# Minibinder design against pyridoxamine 5'-phosphate oxidase

This site on pyridoxamine 5'-phosphate oxidase asks a binder to cover a largely nonpolar stretch of beta strands while accommodating the hydroxyls, backbone groups and charged side chains in and around it. The starting design, a 63-residue minibinder, lays its second helix across these strands and its second strand along one side.

Target sequence: MMKSELKEYFETVRGAGVLSTADSRGSVDAALYGRPHFMDDGTVAFIMQDRLSHENLQSNGKAVYLFKEDGPGHKGRRLYLEKKHEEKNTPRINELRRSSHGHNGGDADEKDRFLVFFSIEKVRPLVGD

Starting binder sequence: GRITFDAPDPELQRLLREALAEVERESRGSLSLEERAGMALLFAVDEARRRGITDYDITVRRR

Here is the predicted structure of the unmutated complex.
Amino acid sequence: MMKSELKEYFETVRGAGVLSTADSRGSVDAALYGRPHFMDDGTVAFIMQDRLSHENLQSNGKAVYLFKEDGPGHKGRRLYLEKKHEEKNTPRINELRRSSHGHNGGDADEKDRFLVFFSIEKVRPLVGD
Amino acid sequence: GRITFDAPDPELQRLLREALAEVERESRGSLSLEERAGMALLFAVDEARRRGITDYDITVRRR
């Protein structure tokens, strides 16, 4: 698994994703998240509001991103992630959000947003062994 | 550790329960609680999309 191969996979394969997190006591959260943003330093990043996923990551940096490809069957990947750092309300967040069609000002809502960076520790098929 | 989901759409709630039950049965000992929760959510949403459900206001609860 090369980082560039994984980046191309997520850029070209359509599907849906979920990020699962837990706090230091094992309280679990799972929420829908779009595809990871691949960074030049080899990390992947997700944009998060200050909700339960982000809260969990403050005390437990481990997460799993589960991605299912569109179509029949249960094809996809599981990414095992370790948090490395985060940035709060950085201009990069607006740039990444603007990559979708129908741009907006990004700050009409004033809620804090975090760009959370992870290393990919392991990649597995979504289902199977 | 037990996981439950809470969704206001009754059909989505049923799909979440069914997906979680299936994942829990099939994954005993092989997947973490995080993986089971995430996989159940992902499978339920995938089926909900097929049925034309577009509102995924879902909360996960442990225990």

All structures and outcomes here are computed, with changes in binding judged by a prediction model's score rather than by experiment. Each trial is compared with the parent sequence, meaning the best design up to that point.

## 1. Met39 to Gln

Replacing binder Met39 with Gln scores far below the starting sequence. From the interface helix, methionine rests against target Leu66, Leu126 and Val127, whereas the variant cannot be placed reliably. The loss of nonpolar contact is a plausible cause.

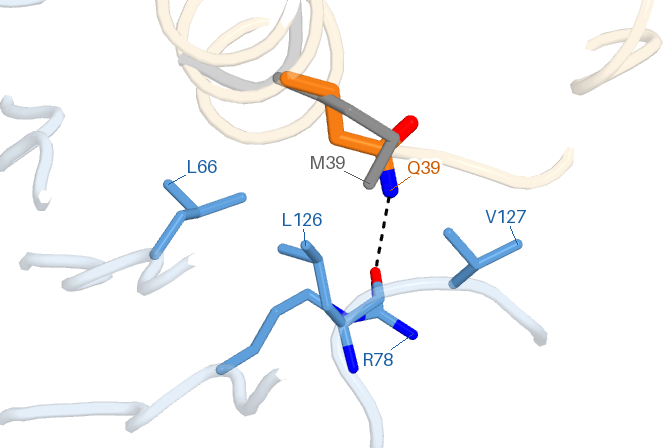
Met39 to Gln, with the old side chain in gray, the new one in orange, and target Leu66, Arg78, Leu126 and Val127 in blue. Dashes in these pictures mark polar contacts in a single prediction; the description keeps to bonds found in a majority of the models.

## 2. Glu34 to Met and Met39 to Gln

Together, Glu34 to Met and Met39 to Gln score above the parent sequence, and both are carried forward. Met34 keeps the backbone hydrogen bond to target Ser20 and the contacts with Ala22 and Val28, and adds packing against target Ser20, Thr21, Lys62, Ala63 and Val64. Gln39 hydrogen bonds to the backbone of target Leu126, a residue that binder Phe43 now also touches.

Only Met34 separates this design from trial 1, so it accounts for the recovery, probably through its broader packing. Whether Gln39 is any help beside it remains untested.

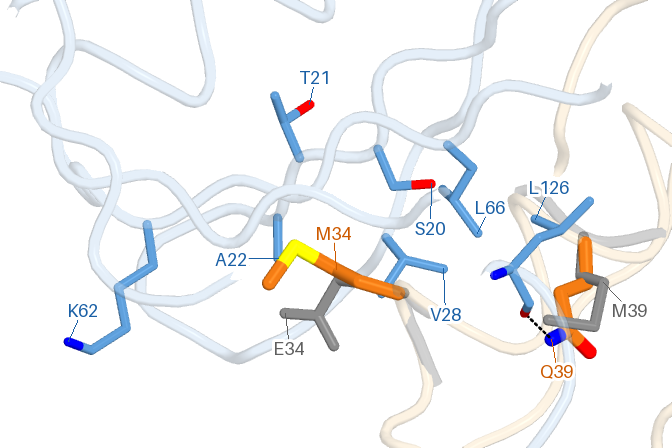
Glu34 to Met and Met39 to Gln, with target Ser20, Thr21, Ala22, Val28, Lys62, Leu66 and Leu126.

## 3. Val45 to Ile

With Val45 changed to Ile, the design scores about level with the parent sequence, which is retained. Either side chain reaches from the helix to target Leu32, and the extra carbon finds no new partner.

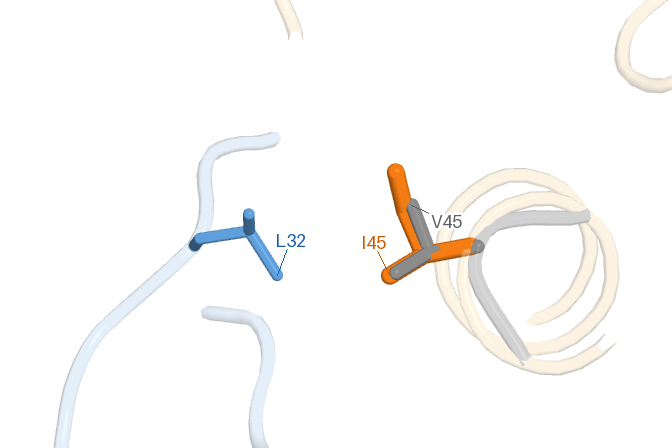
Val45 to Ile beside target Leu32.

## 4. Ala37 to Leu

The Ala37 to Leu variant is expected to be a weaker binder and is set aside. Alanine at this helix position only grazes target Ser20, Val28 and Ala30. Leucine gains real contact with Val28, but binder Gly38 loses its backbone hydrogen bond to target Ser20, and binder Val60 leaves target Asp29. The added bulk may disturb how the helix sits.

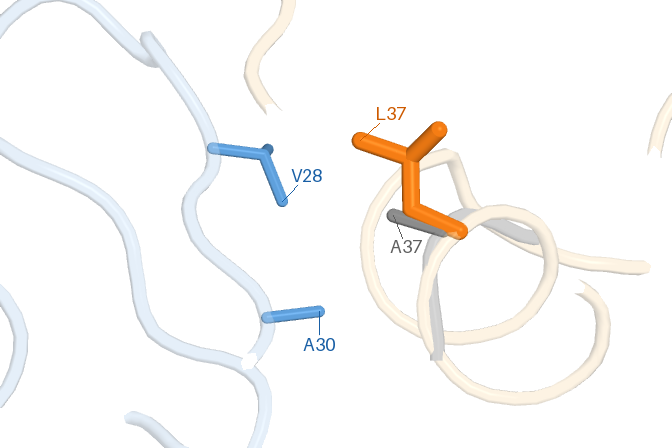
Ala37 to Leu near target Val28 and Ala30.

## 5. Arg62 to Glu

Changing Arg62 to Glu leaves the score essentially unchanged, so Arg62 stays. This strand position trades contact with target Ser27 for a hydrogen bond to the backbone of target Val28, while binder Met34 loses target Ala63. The tolerated reversal suggests that charge matters little here.

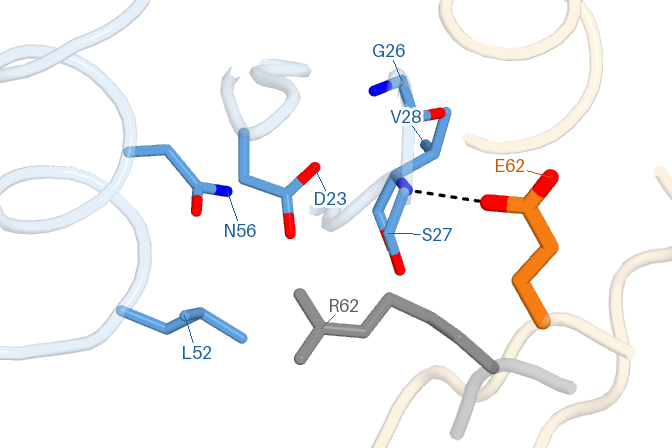
Arg62 to Glu, with target residues including Gly26, Ser27 and Val28.

## 6. Gln39 to Tyr

Gln39 to Tyr is comparable to the parent sequence by the score and is not adopted. Tyrosine preserves the hydrogen bond to the target's Leu126 backbone, adds one to target Arg78, and lies against target Leu66 and Leu126. However, binder Met34 loses target Ala63 and Val64, and binder Glu35 also loses Val64, so gains and losses may cancel.

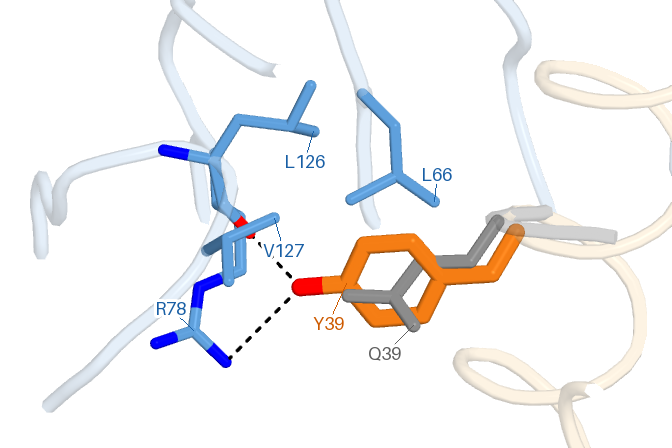
Gln39 to Tyr among target Leu66, Arg78, Leu126 and Val127.

## 7. Leu42 to Glu

Replacing Leu42 with Glu is far inferior by the score, and leucine remains. It sits at the heart of the helix interface, touching target Ala16, Gly17, Val18, Leu66, Phe67, Lys68 and Leu126. No dependable complex emerges for glutamate, probably because burying a carboxylate in this mostly nonpolar patch is costly.

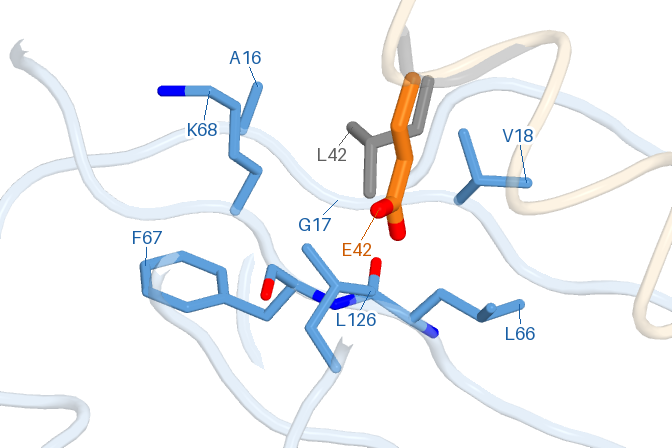
Leu42 to Glu, overlaid on the parent pose, with target Ala16, Gly17, Val18, Leu66, Phe67, Lys68 and Leu126.

## 8. Leu41 to Val

Shortening Leu41 to Val gives what is expected to be a stronger binder, and this becomes the parent sequence. From the helix, valine still meets target Val18 and Ala30 but no longer Ala31. Binder Met34 and Arg62 also lose their packing against target Ala63 and Ser27, respectively. A smaller side chain may fit more easily, but the contacts do not explain the gain.

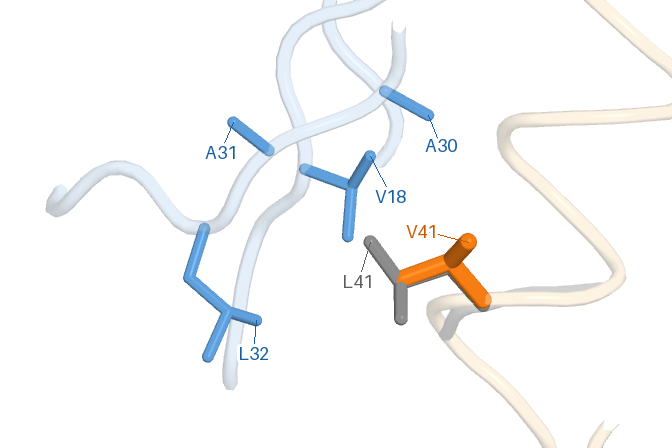
Leu41 to Val facing target Val18, Ala30, Ala31 and Leu32.

## 9. Gly38 to Tyr

The replacement of Gly38 with Tyr scores far below the parent sequence and is dropped. At glycine, the helix backbone comes close enough to hydrogen bond with target Ser20. With tyrosine the binding position becomes uncertain, suggesting that there is no room for a ring.

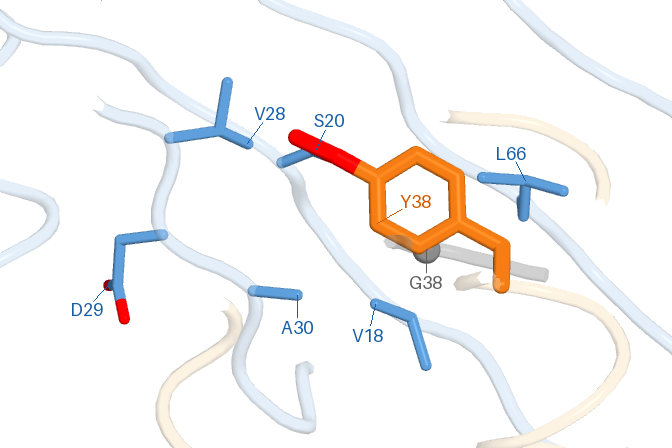
Gly38 to Tyr, with target Val18, Ser20, Val28, Asp29, Ala30 and Leu66.

## 10. Gly38 to Leu

Gly38 to Leu is expected to make a much weaker binder, so glycine stays. The model finds no convincing arrangement to replace the close approach to target Ser20. Since aliphatic and aromatic side chains both fare badly, size is the likely obstacle.

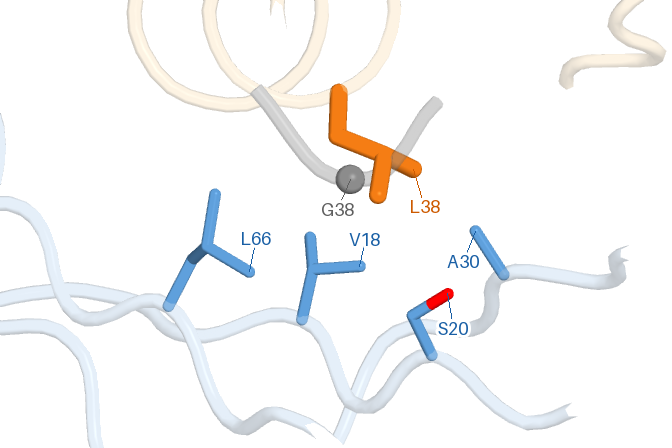
Gly38 to Leu, with target Val18, Ser20, Ala30 and Leu66.

## 11. Ala37 to Leu and Gln39 to Tyr

Combining Ala37 to Leu with Gln39 to Tyr is inferior by the score, and neither is kept. Leu37 again meets target Val28, and Tyr39 again engages target Leu66, Arg78 and Leu126. Meanwhile binder Leu42 loses target Gly17 and Phe67, and binder Phe43 loses target Leu126. Trials 4 and 6 point to Leu37 as the likelier cause, although they use an earlier parent sequence.

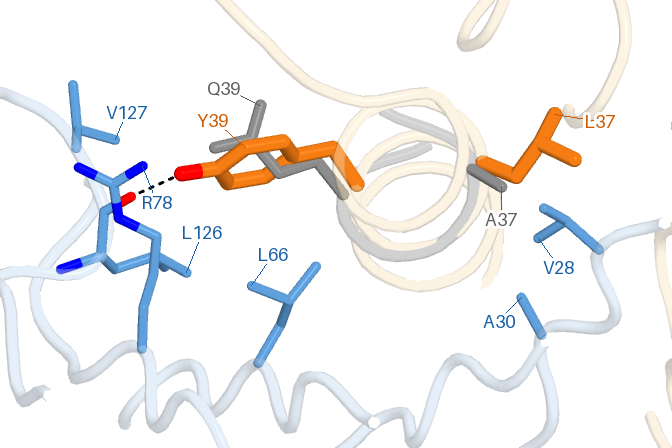
Ala37 to Leu and Gln39 to Tyr, with target Val28, Ala30, Leu66, Arg78, Leu126 and Val127.

## 12. Val60 to Leu

Exchanging Val60 for Leu scores below the parent sequence, which keeps valine. Both residues reach from the binder strand to target Val28, Asp29 and Ala30, and binder Met34 even regains target Ala63, so the contacts leave the decline unexplained. Valine's greater preference for strands may contribute.

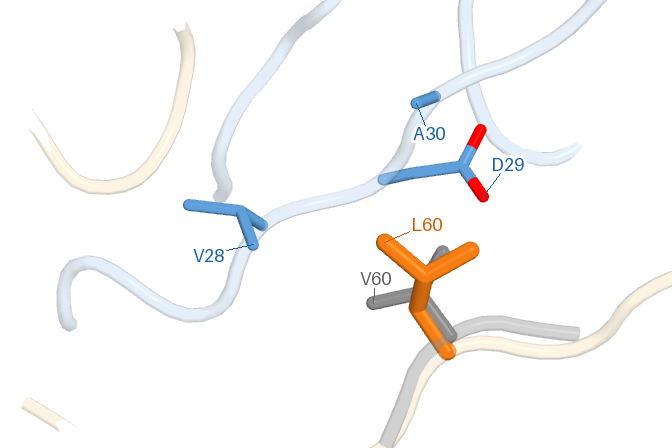
Val60 to Leu alongside target Val28, Asp29 and Ala30.

## 13. Arg62 to Asn

Arg62 to Asn is superior by the score and enters the parent sequence. Arginine at this stage hydrogen bonds to the backbone of target Gly26. Asparagine bonds instead to the backbone of target Val28 and nestles against both Ser27 and Val28. Glutamate reaches the same backbone without benefit in trial 5, so the added packing or the short, neutral amide may make the difference.

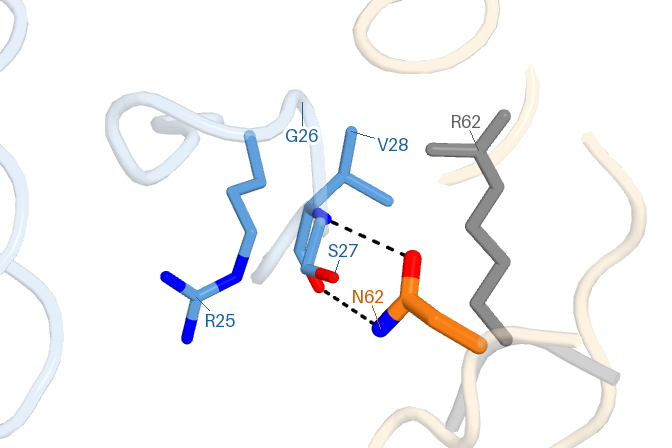
Arg62 to Asn beside target Arg25, Gly26, Ser27 and Val28.

## 14. Glu35 to Asp

Trimming Glu35 to Asp scores about the same as the parent sequence and is not carried forward. This helix position keeps its salt bridge with target Arg78 and its hydrogen bond and packing with target Tyr80. Contact with target Val64 goes, while binder Arg49 gains a salt bridge to target Asp70. Either length appears to deliver the carboxylate adequately.

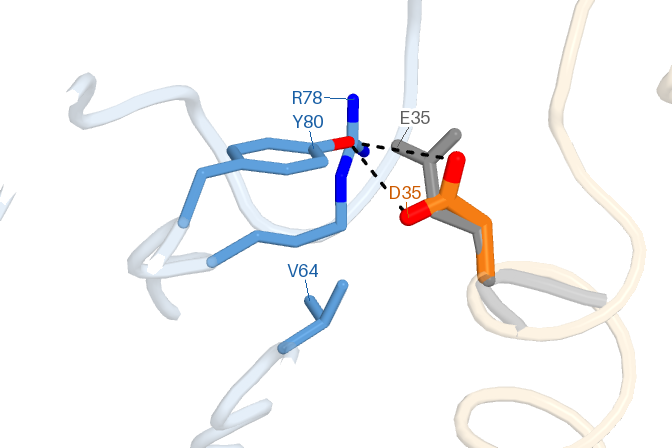
Glu35 to Asp, with target Val64, Arg78 and Tyr80.

## 15. Met34 to Ala and Phe43 to Ala

The pairing of Met34 to Ala and Phe43 to Ala is far inferior by the score and is discarded. Ala34 holds on to target Ser20 and Val28 but gives up Thr21, Ala22, Lys62 and Ala63. Ala43 has no consistent partner, where phenylalanine reaches target loop residues His74, Leu126 and Val127.

The binder also shifts. Its Gly38, Val41 and Leu42 lose their links to target Ser20, Ala30 and Phe67, respectively. New contacts from binder Leu31 to target Lys62 and Val64, and from binder Arg49 to target Asp70, evidently do not compensate. Lost nonpolar packing is the likely problem, but its cost cannot be divided between the replacements.

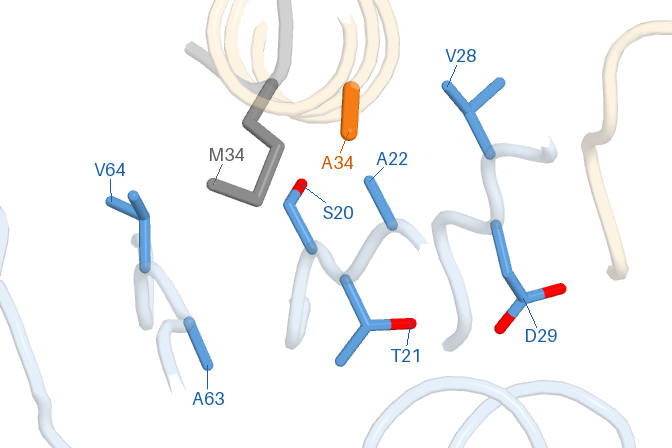
Met34 to Ala, with target Ser20, Thr21, Ala22, Val28, Asp29, Ala63 and Val64.

## 16. Phe43 to Val and Asn62 to Met

A design carrying Phe43 to Val and Asn62 to Met is expected to be a much weaker binder, so the parent sequence stands. The replacements remove the ring that meets target His74, Leu126 and Val127 and the amide that bonds to target Val28. The resulting complex is too uncertain to interpret. Loss of Phe43 is shared with trial 15, which is suggestive, but neither trial isolates it.

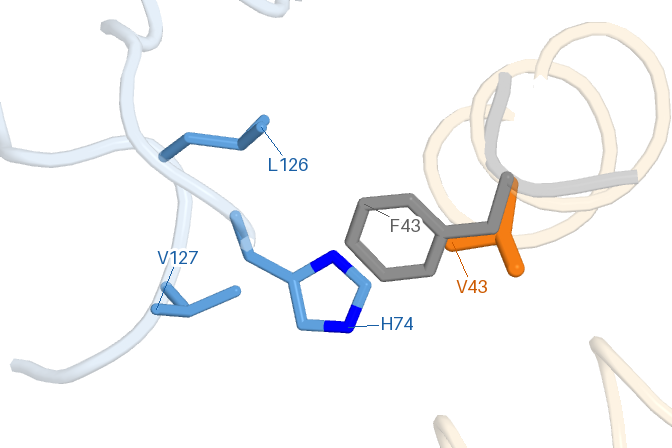
Phe43 to Val, overlaid on the parent pose, with target His74, Leu126 and Val127.

## 17. Leu33 to Ala

Reducing Leu33 to Ala makes no clear difference to the score, and leucine is retained. Contact between this helix position and target Val28 nearly vanishes, but binder Ile3 now touches that valine and may make up for it.

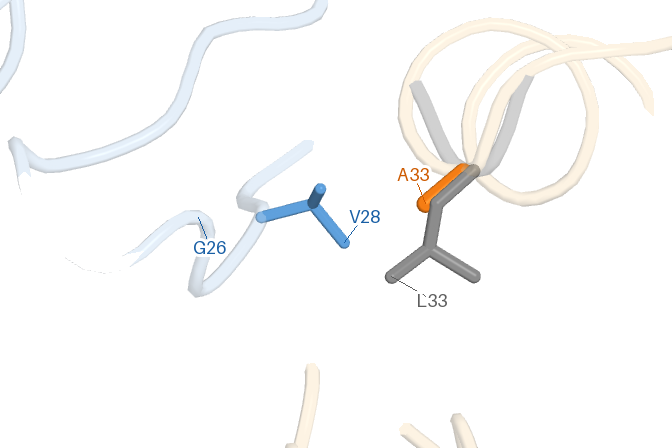
Leu33 to Ala near target Gly26 and Val28.

## 18. Tyr56 to Phe

Tyr56 to Phe scores on a par with the parent sequence, which stays unchanged. Both rings extend from a binder loop to target Leu32, so the hydroxyl appears dispensable.

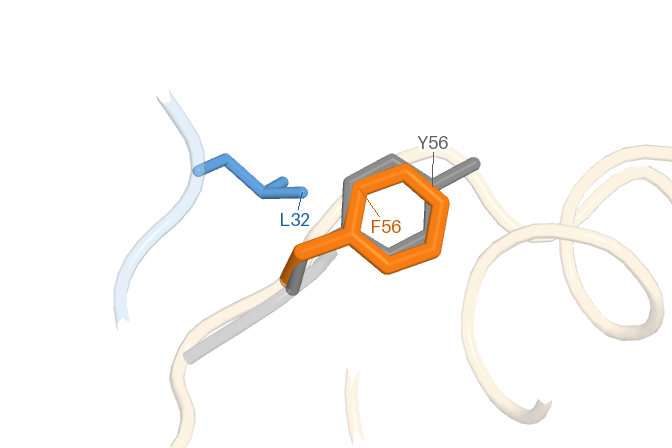
Tyr56 to Phe beside target Leu32.

## 19. Leu42 to His

With Leu42 replaced by His, the design scores far below the parent sequence and is not kept. Leucine fits among target Ala16 to Val18, Leu66 to Lys68, and Leu126, while the histidine variant has no trustworthy placement. As with glutamate, polarity probably suits this patch poorly, and the flat ring may also be a poor fit.

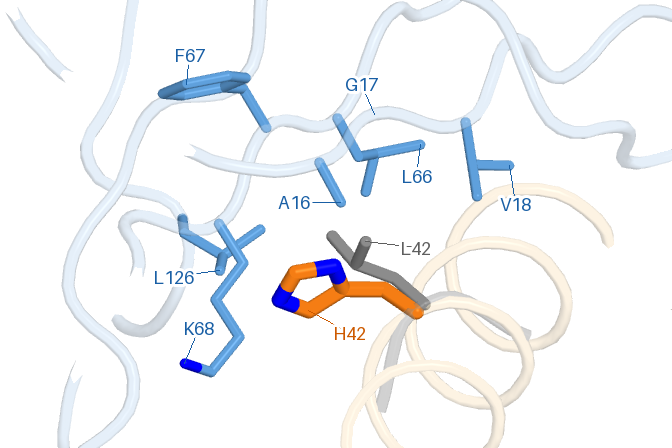
Leu42 to His, overlaid on the parent pose, with target Ala16, Gly17, Val18, Leu66, Phe67, Lys68 and Leu126.

## The resulting design and the target's preferences

The best design is that of trial 13, which scores far above the start. It carries Glu34 to Met, Met39 to Gln, Leu41 to Val and Arg62 to Asn.

Final binder sequence: GRITFDAPDPELQRLLREALAEVERESRGSLSLMERAGQAVLFAVDEARRRGITDYDITVRNR

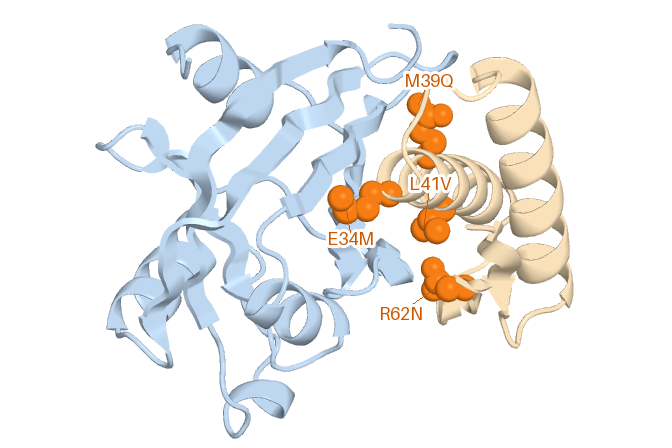
The whole final complex, with the target in pale blue, the binder in pale orange, and side chains that differ from the start as orange spheres.

The predictions favor a helix seated close to the target's strands, with binder Gly38 next to target Ser20, Leu42 in the nonpolar center, and Met34 spreading across the area around target Ala22. They prefer compact side chains nearby: Ala37, Val41 and Val60 each score above leucine at the same position. Binder Phe43 probably helps by covering the target's loops, though the evidence comes only from paired replacements.

Around this core, the favored design uses Asn62 and Gln39 to hydrogen bond with the target backbone, and an acid at position 35, either Glu or Asp, to meet target Arg78 and Tyr80. The binder also tolerates Ala33, Tyr39, Ile45 and Phe56, each without predicted gain. The predictions argue against bulk at positions 37 and 38, polar or charged residues at 42, Gln39 without Met34, and removing the large side chains at 34 and 43 together.